Sequence replacements in a minibinder against a nuclease domain from Fusibacter

The target was the Phage-Barnase-EndoU-ColicinE5/D-RelE like nuclease 3 domain-containing protein of Fusibacter sp. 3D3.

Target sequence: MNTVIDRLKSGESKVILGRVPLPIVKKFQLEDLDDEIIMWKDRLEYIEKHREEYSSHEDYLLNIRSIPDIVNNPDYVGINPDGSGIEFVKKINSFSMVAVRISNSGQLIFRSLYPISESKLKNRMNSGRWVSVEDIYDEYDSKKSIDEEVF

Starting binder sequence: SEREAQERLFESLESEGRRLSRRRDVEALRQLKAEVIALLADEAEAERFGPYLYEALIRIARGIRLLQ

The two are predicted to dock like this:
Amino acid sequence: MNTVIDRLKSGESKVILGRVPLPIVKKFQLEDLDDEIIMWKDRLEYIEKHREEYSSHEDYLLNIRSIPDIVNNPDYVGINPDGSGIEFVKKINSFSMVAVRISNSGQLIFRSLYPISESKLKNRMNSGRWVSVEDIYDEYDSKKSIDEEVF
Amino acid sequence: SEREAQERLFESLESEGRRLSRRRDVEALRQLKAEVIALLADEAEAERFGPYLYEALIRIARGIRLLQ
Repeated sequence: MNTVIDRLKSGESKVILGRVPLPIVKKFQLEDLDDEIIMWKDRLEYIEKHREEYSSHEDYLLNIRSIPDIVNNPDYVGINPDGSGIEFVKKINSFSMVAVRISNSGQLIFRSLYPISESKLKNRMNSGRWVSVEDIYDEYDSKKSIDEEVF
Repeated sequence: SEREAQERLFESLESEGRRLSRRRDVEALRQLKAEVIALLADEAEAERFGPYLYEALIRIARGIRLLQ
């Protein structure tokens, strides 16, 4: 299978990982930004710096190949504490986070991939740093359903 | 009460953020952002006010982006 990540490894200088889903764009007030999430080839070496944090080489490779799924179908999402980026979290085997930076030109640029412990997930949820995507979509769908019922 | 304190903090931050945005005072908005970031760095404050602080952060950051 020729994944988006395989295209970077084979010679493409950048790839598009996906787009931020509209409910998430609205929740985090990102309408002024390009919603395409771009990954430059140079980021592959930054991901490798976290390789030993994964339970096995196989788990590491699975999570790298899961990067598009993490950004397109996250379980949790939030803005980082300095407001300069978006964090996408998904359970693969354990939890992993994709960090995305907001550039000065309003582009969304992949920064890195990290594994997330259960205790860190709990702390980030308790502090409001990360929000359940299910809750975001439920709120969005509730408002959309109400609007569609009004003639 | 705890809820009243949370609501007063958020209203204060939002009101100040709107005021600074209307004046197009980017440097003051960055200072307000830094204050929110400092509160989020304090574990006790983040636990008490985190959802309100992140909402304020989202709005202030957007305000800065629109003025640059």

All structures and binding effects described here were computed, and however plausible, they remain predictions.

Following L57A/L66A, the complex showed severely impaired predicted binding, and no reliable binding mode was found. On the binder's third helix, L57 had rested against target P81 and G83, and L66 against target D32. Alanine probably left too little side chain at one or both sites.

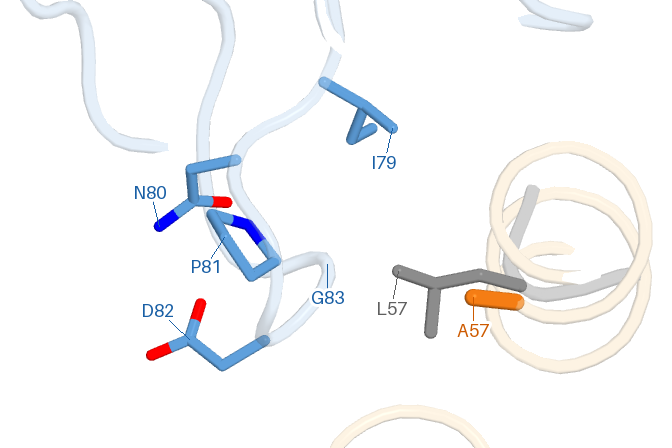
L57A overlaid on the parent pose near target P81 and G83, with the old side chain gray, the new one orange and target residues blue. Each close-up shows one of several predicted models, with close polar atoms joined by dashes; the text counts only contacts that most of the models share.

In the calculations, A28G/A46P/P51K appeared to be about neutral for binding. Binder position 28 lay away from the target. P46 leaned more closely on target S127 than alanine had, and binder E47 reached target N126, but K51 only grazed target S127 and G128, where proline had packed. These changes may have offset one another, and the parent sequence was retained.

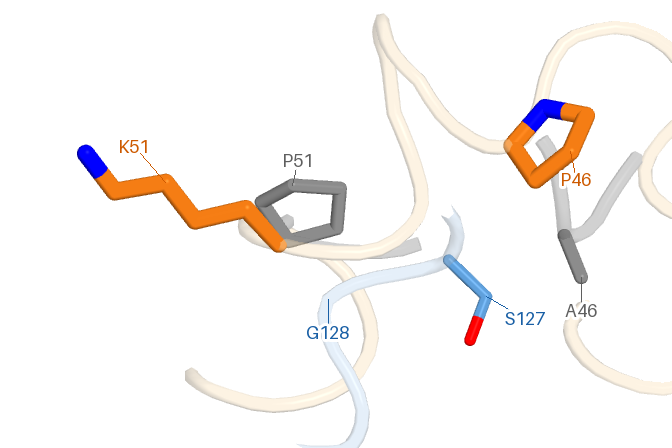
P51K and A46P beside target S127 and G128.

Against the parent sequence, the I37R/G50W variant lost heavily on predicted affinity and could not be placed confidently. I37, on the binder's second helix, had packed against target D82, while binder G50 skimmed target S127. Arginine might have complemented the aspartate, but it or the bulky tryptophan may have lacked room.

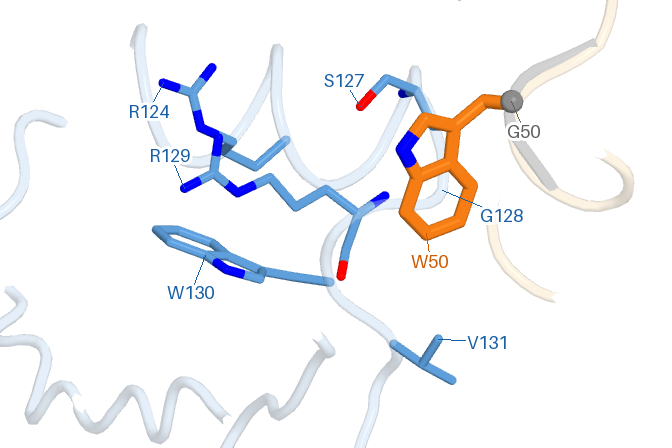
G50W overlaid on the parent pose near target S127, G128 and R129.

For I37V/L57F/I58L, predicted binding deteriorated sharply relative to the parent sequence, leaving no dependable pose. Besides the contacts of I37 and L57, the replacements put at risk the fit of binder I58 against target F28, Q29 and I79. All the new residues were hydrophobic, suggesting that shape mattered as well as nonpolar character.

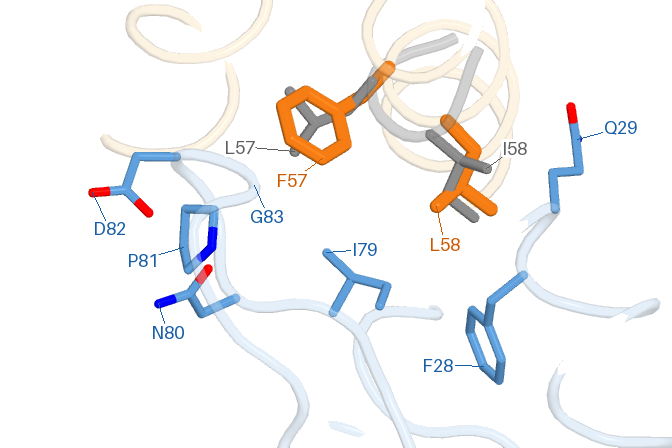
L57F and I58L with target F28, Q29, I79 and P81.

When R62L/R65E was modeled, the complex was strongly destabilized and its geometry became uncertain. Binder R62 had lain against target Q29. Binder R65 had hydrogen-bonded to the backbone of target Q29, formed a salt bridge with D32 and packed on L33. Glutamate could supply neither polar interaction and would probably repel D32, although R62L may also have contributed.

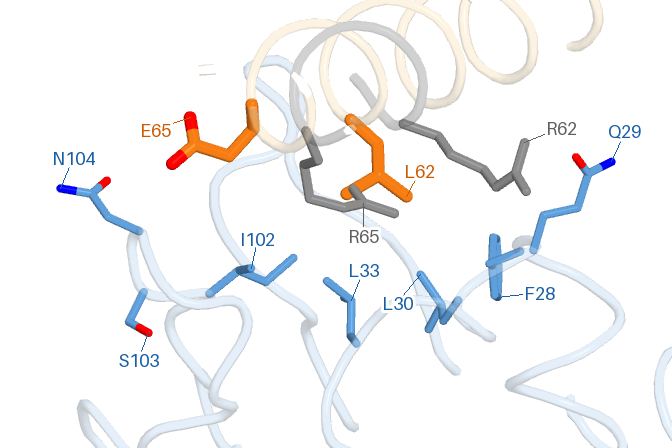
R65E and R62L near target Q29, L30 and L33.

In short, E47D/I58M was predicted to be much worse, yielding no credible complex. Binder E47 had made no lasting target contact, so I58M was the likelier cause. Flexible, unbranched methionine may have fitted target F28, Q29 and I79 less well than isoleucine.

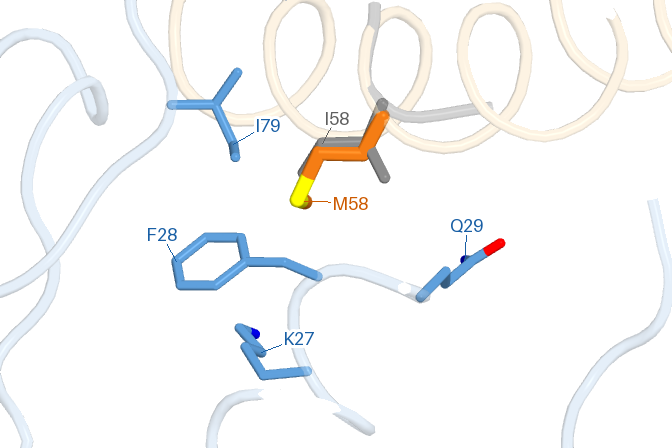
I58M with target F28, Q29 and I79.

Following K33E/E47L/I58A, modeled binding was greatly impaired and the binder had no settled position. Alanine removed most of the side chain that binder I58 had presented to target F28, Q29 and I79. Binder K33 had only brushed target D82, but glutamate there could have added repulsion. Position 47 had been outside the interface.

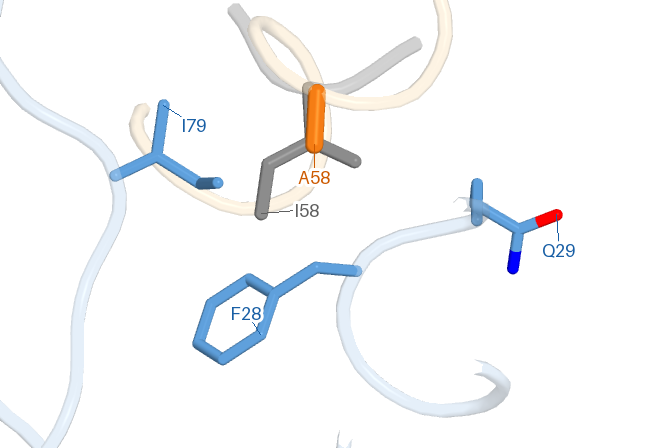
I58A facing target F28, Q29 and I79.

According to the calculations, F10E/V26A/I37T left binding about the same. Binder positions 10 and 26 had no consistent target contact. Threonine, β-branched like isoleucine, preserved the packing of position 37 on target D82 and added a hydrogen bond to the backbone of target P81. With no net benefit apparent, the replacements were not kept.

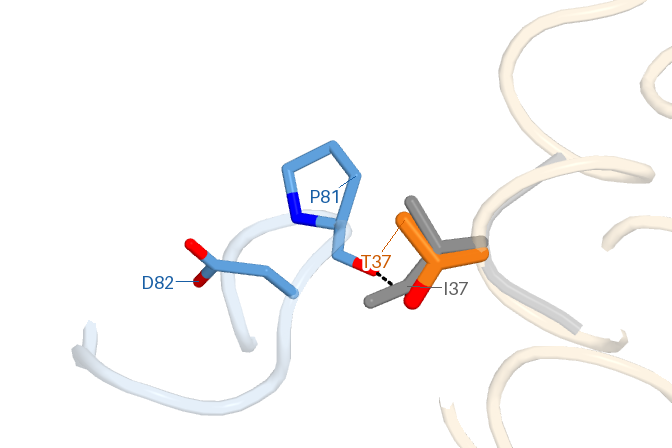
I37T beside target P81 and D82.

Compared with the parent sequence, the E55Y/I58A/R65Q variant fell far behind on predicted affinity, with no trustworthy pose. Binder E55 had not engaged the target, but the other replacements shortened I58 and removed the charge that paired R65 with target D32. Either loss might have sufficed.

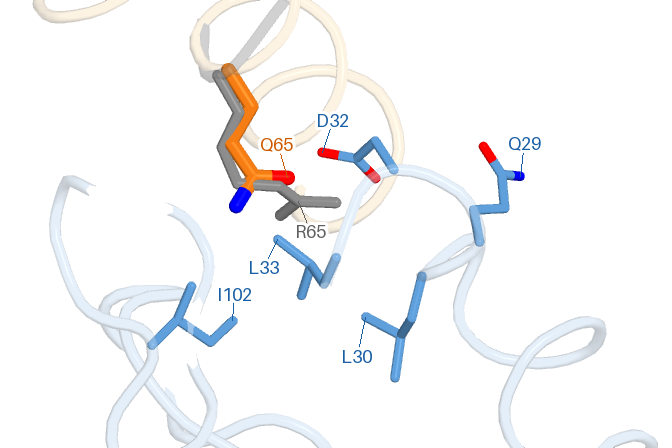
R65Q overlaid on the parent pose near target Q29, D32 and L33.

For R23A/A46E, predicted binding improved, and this design became the parent sequence. Near the start of the binder's third helix, A46 had scarcely reached target S127, whereas the longer glutamate packed against it and formed a hydrogen bond. This plausibly explained the gain, since binder position 23 stayed clear of the target, though the replacements were not tested separately.

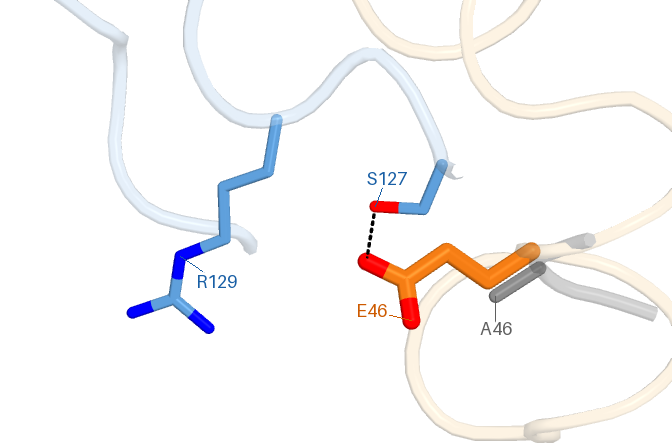
A46E with target S127 and R129.

When F10E/E47K/G63A was modeled, the complex was stabilized, and all three replacements were carried forward. Binder E10 and K47 made no persistent target contact, while A63 lightly touched V150 and F151 at the target's C-terminus. Binder R62 also gained salt bridges to target E31 and D32 and packed on V150. Alanine favors helices more than glycine does and may have steadied this segment, but its contribution was not isolated.

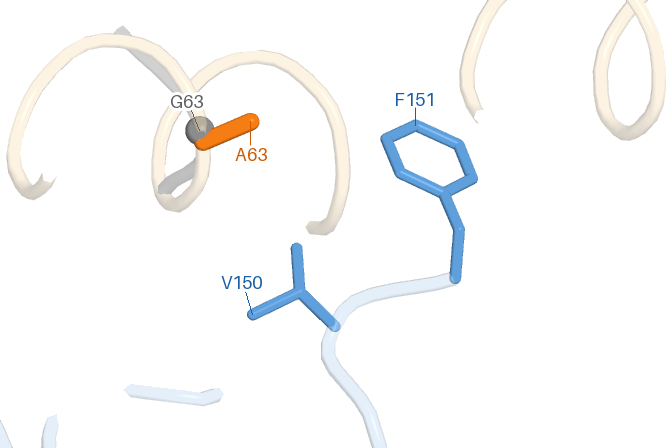
G63A near target V150 and F151.

In brief, R18E/I37L/G50E was far worse in the prediction, and no convincing pose emerged. R18, on the binder's first helix, had packed against target F151, and glutamate there would have faced an acidic tail. Leucine changed the branching next to target D82, and binder E50 added bulk and charge beside target S127. These effects could not be separated.

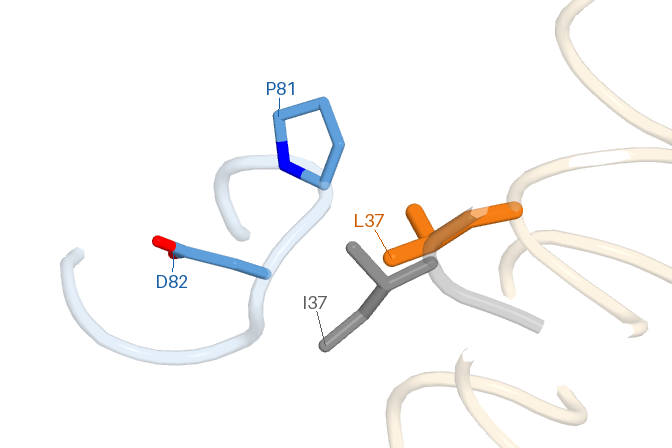
I37L beside target P81 and D82.

Following R59K/R62A/L66R, the complex showed improved predicted binding, and this design became the parent sequence. Binder K59 kept the arginine's contact with target F151 and also lay against E149. R66 exchanged the leucine's packing on target D32 for a hydrogen bond to the F151 backbone. Binder S21 also hydrogen-bonded to that backbone, and both S21 and I60 packed on F151. A62 gave up the salt bridges to target E31 and D32 and the contact with V150, retaining only a light touch on Q29. A firmer hold on the target's tail apparently outweighed those losses.

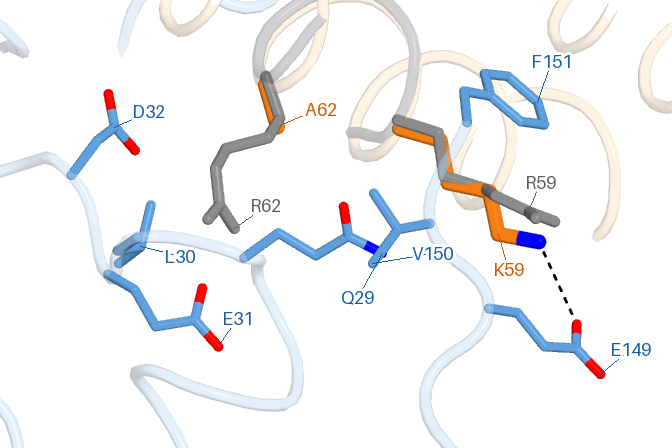
R62A and R59K with target Q29, E31, D32, E149 and F151.

In the calculations, R18A/G50L/I58L appeared to compromise binding severely, and the pose was left unresolved. Binder R18 had by then been only marginally in contact with target F151. More probable causes were crowding of target S127 by binder L50, or the altered branching at position 58 against target F28, Q29 and I79.

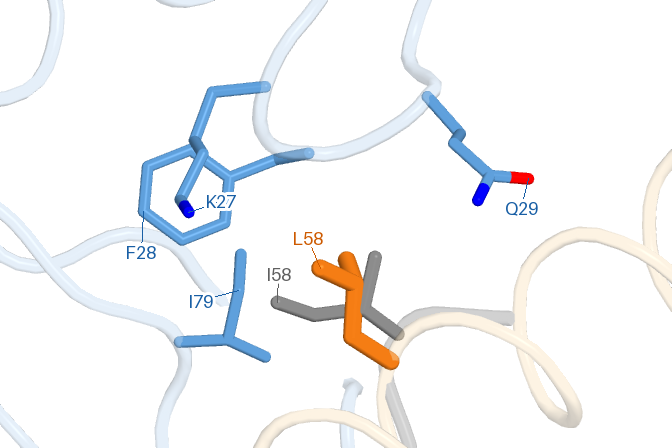
I58L with target F28, Q29 and I79.

Against the parent sequence, the E46A/I58G/A62R variant lost by a wide margin on computed affinity and lacked a reliable pose. Binder A46 and R62 had both occurred in well-defined complexes, although reverting E46 gave up its packing on target S127. Suspicion therefore fell mainly on I58G, which removed the side chain facing target F28, Q29 and I79 and could weaken the helix.

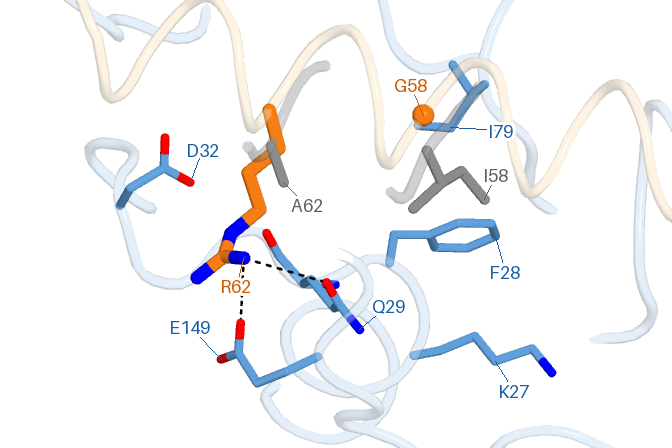
A62R and I58G near target F28, Q29, D32 and I79.

For E14F/K33E/R65I, predicted binding deteriorated greatly, although a complex was still obtained. Binder F14 maintained contact with target F151 and removed a like-charge pairing with E149, while binder E33 no longer touched target D82. I65 packed on target L33 and G106 but lost the salt bridge to D32 and the hydrogen bond to the Q29 backbone. Nearby packing shifted, with binder I58 moving from target Q29 to L30 and binder L57 leaving target I79. Loss of the polar anchor at position 65 was the most plausible explanation.

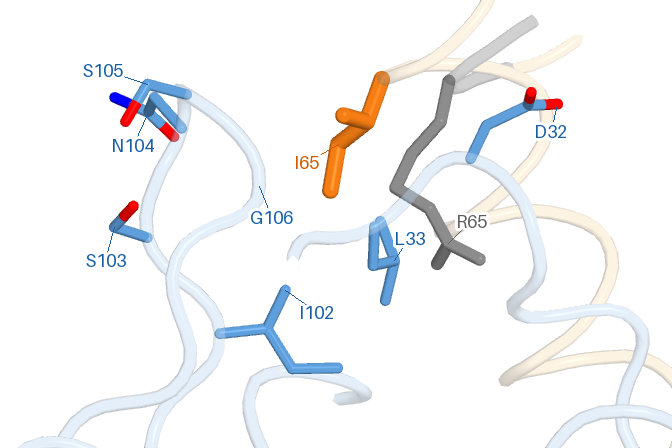
R65I with target D32, L33 and G106.

When E46D/Y54L/A63W was modeled, the complex was markedly destabilized and had no clear arrangement. The ring of binder Y54 had spanned target I79, P81, G128 and R129, a surface that leucine probably could not cover. Binder D46 also had less reach toward target S127, and W63 may have crowded target F151.

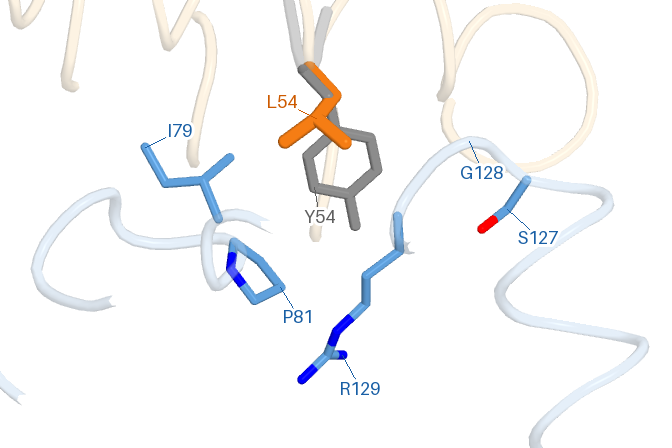
Y54L overlaid on the parent pose near target I79, P81, G128 and R129.

Put simply, L57K/I58V/A62R was predicted to be much worse, with no secure placement of the binder. Lysine brought a charge to where binder L57 had met target I79, P81 and G83, and valine shortened the side chain against target F28, Q29 and I79. Both were likelier causes than restoring arginine at position 62, where alanine had barely met target Q29.

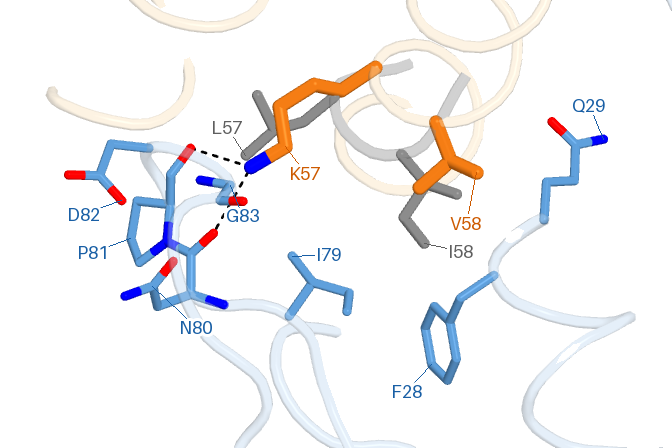
L57K and I58V with target F28, Q29, I79, P81 and G83.

The best design overall was that obtained with R59K/R62A/L66R. It carried F10E/R23A/A46E/E47K/R59K/R62A/G63A/L66R relative to the start, had a confidently modeled interface and was predicted to bind far better.

Final binder sequence: SEREAQERLEESLESEGRRLSRARDVEALRQLKAEVIALLADEAEEKRFGPYLYEALIKIAAAIRRLQ

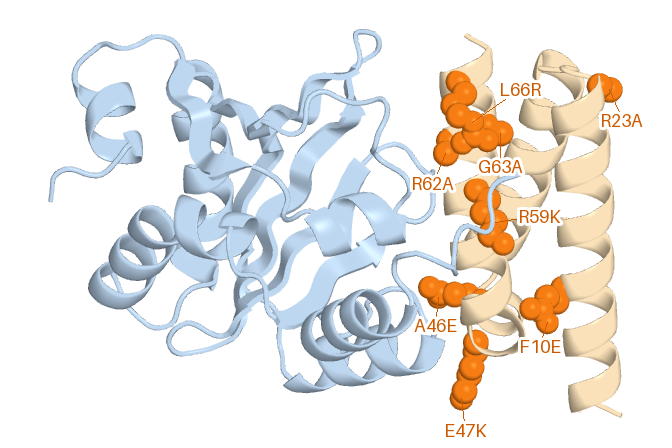
The final complex, with the target pale blue, the binder pale orange and side chains differing from the start shown as orange spheres.

Taken together, the predictions favored a binder whose third helix presented aromatic Y54 and aliphatic L57 and I58 to the target surface formed by F28, Q29, I79, P81 and their neighbors. Beside this core, they favored R65 for its charge pairing with target D32 and its hydrogen bond to the Q29 backbone. Binder position 37 accepted β-branched isoleucine or threonine against target D82. Predicted gains came at the edges, with glutamate at binder position 46 against target S127, and with small A63 and basic K59 and R66 joining S21 and I60 around the target's acidic tail and F151. Salt bridges from binder position 62 appeared dispensable in that setting.

The predictions disfavored every design that replaced binder Y54, L57, I58 or R65, even conservatively, or that put a large side chain in place of G50. Because replacements were always made in combination, these preferences were inferred, and were best supported at position 58, where the most alternatives were tried.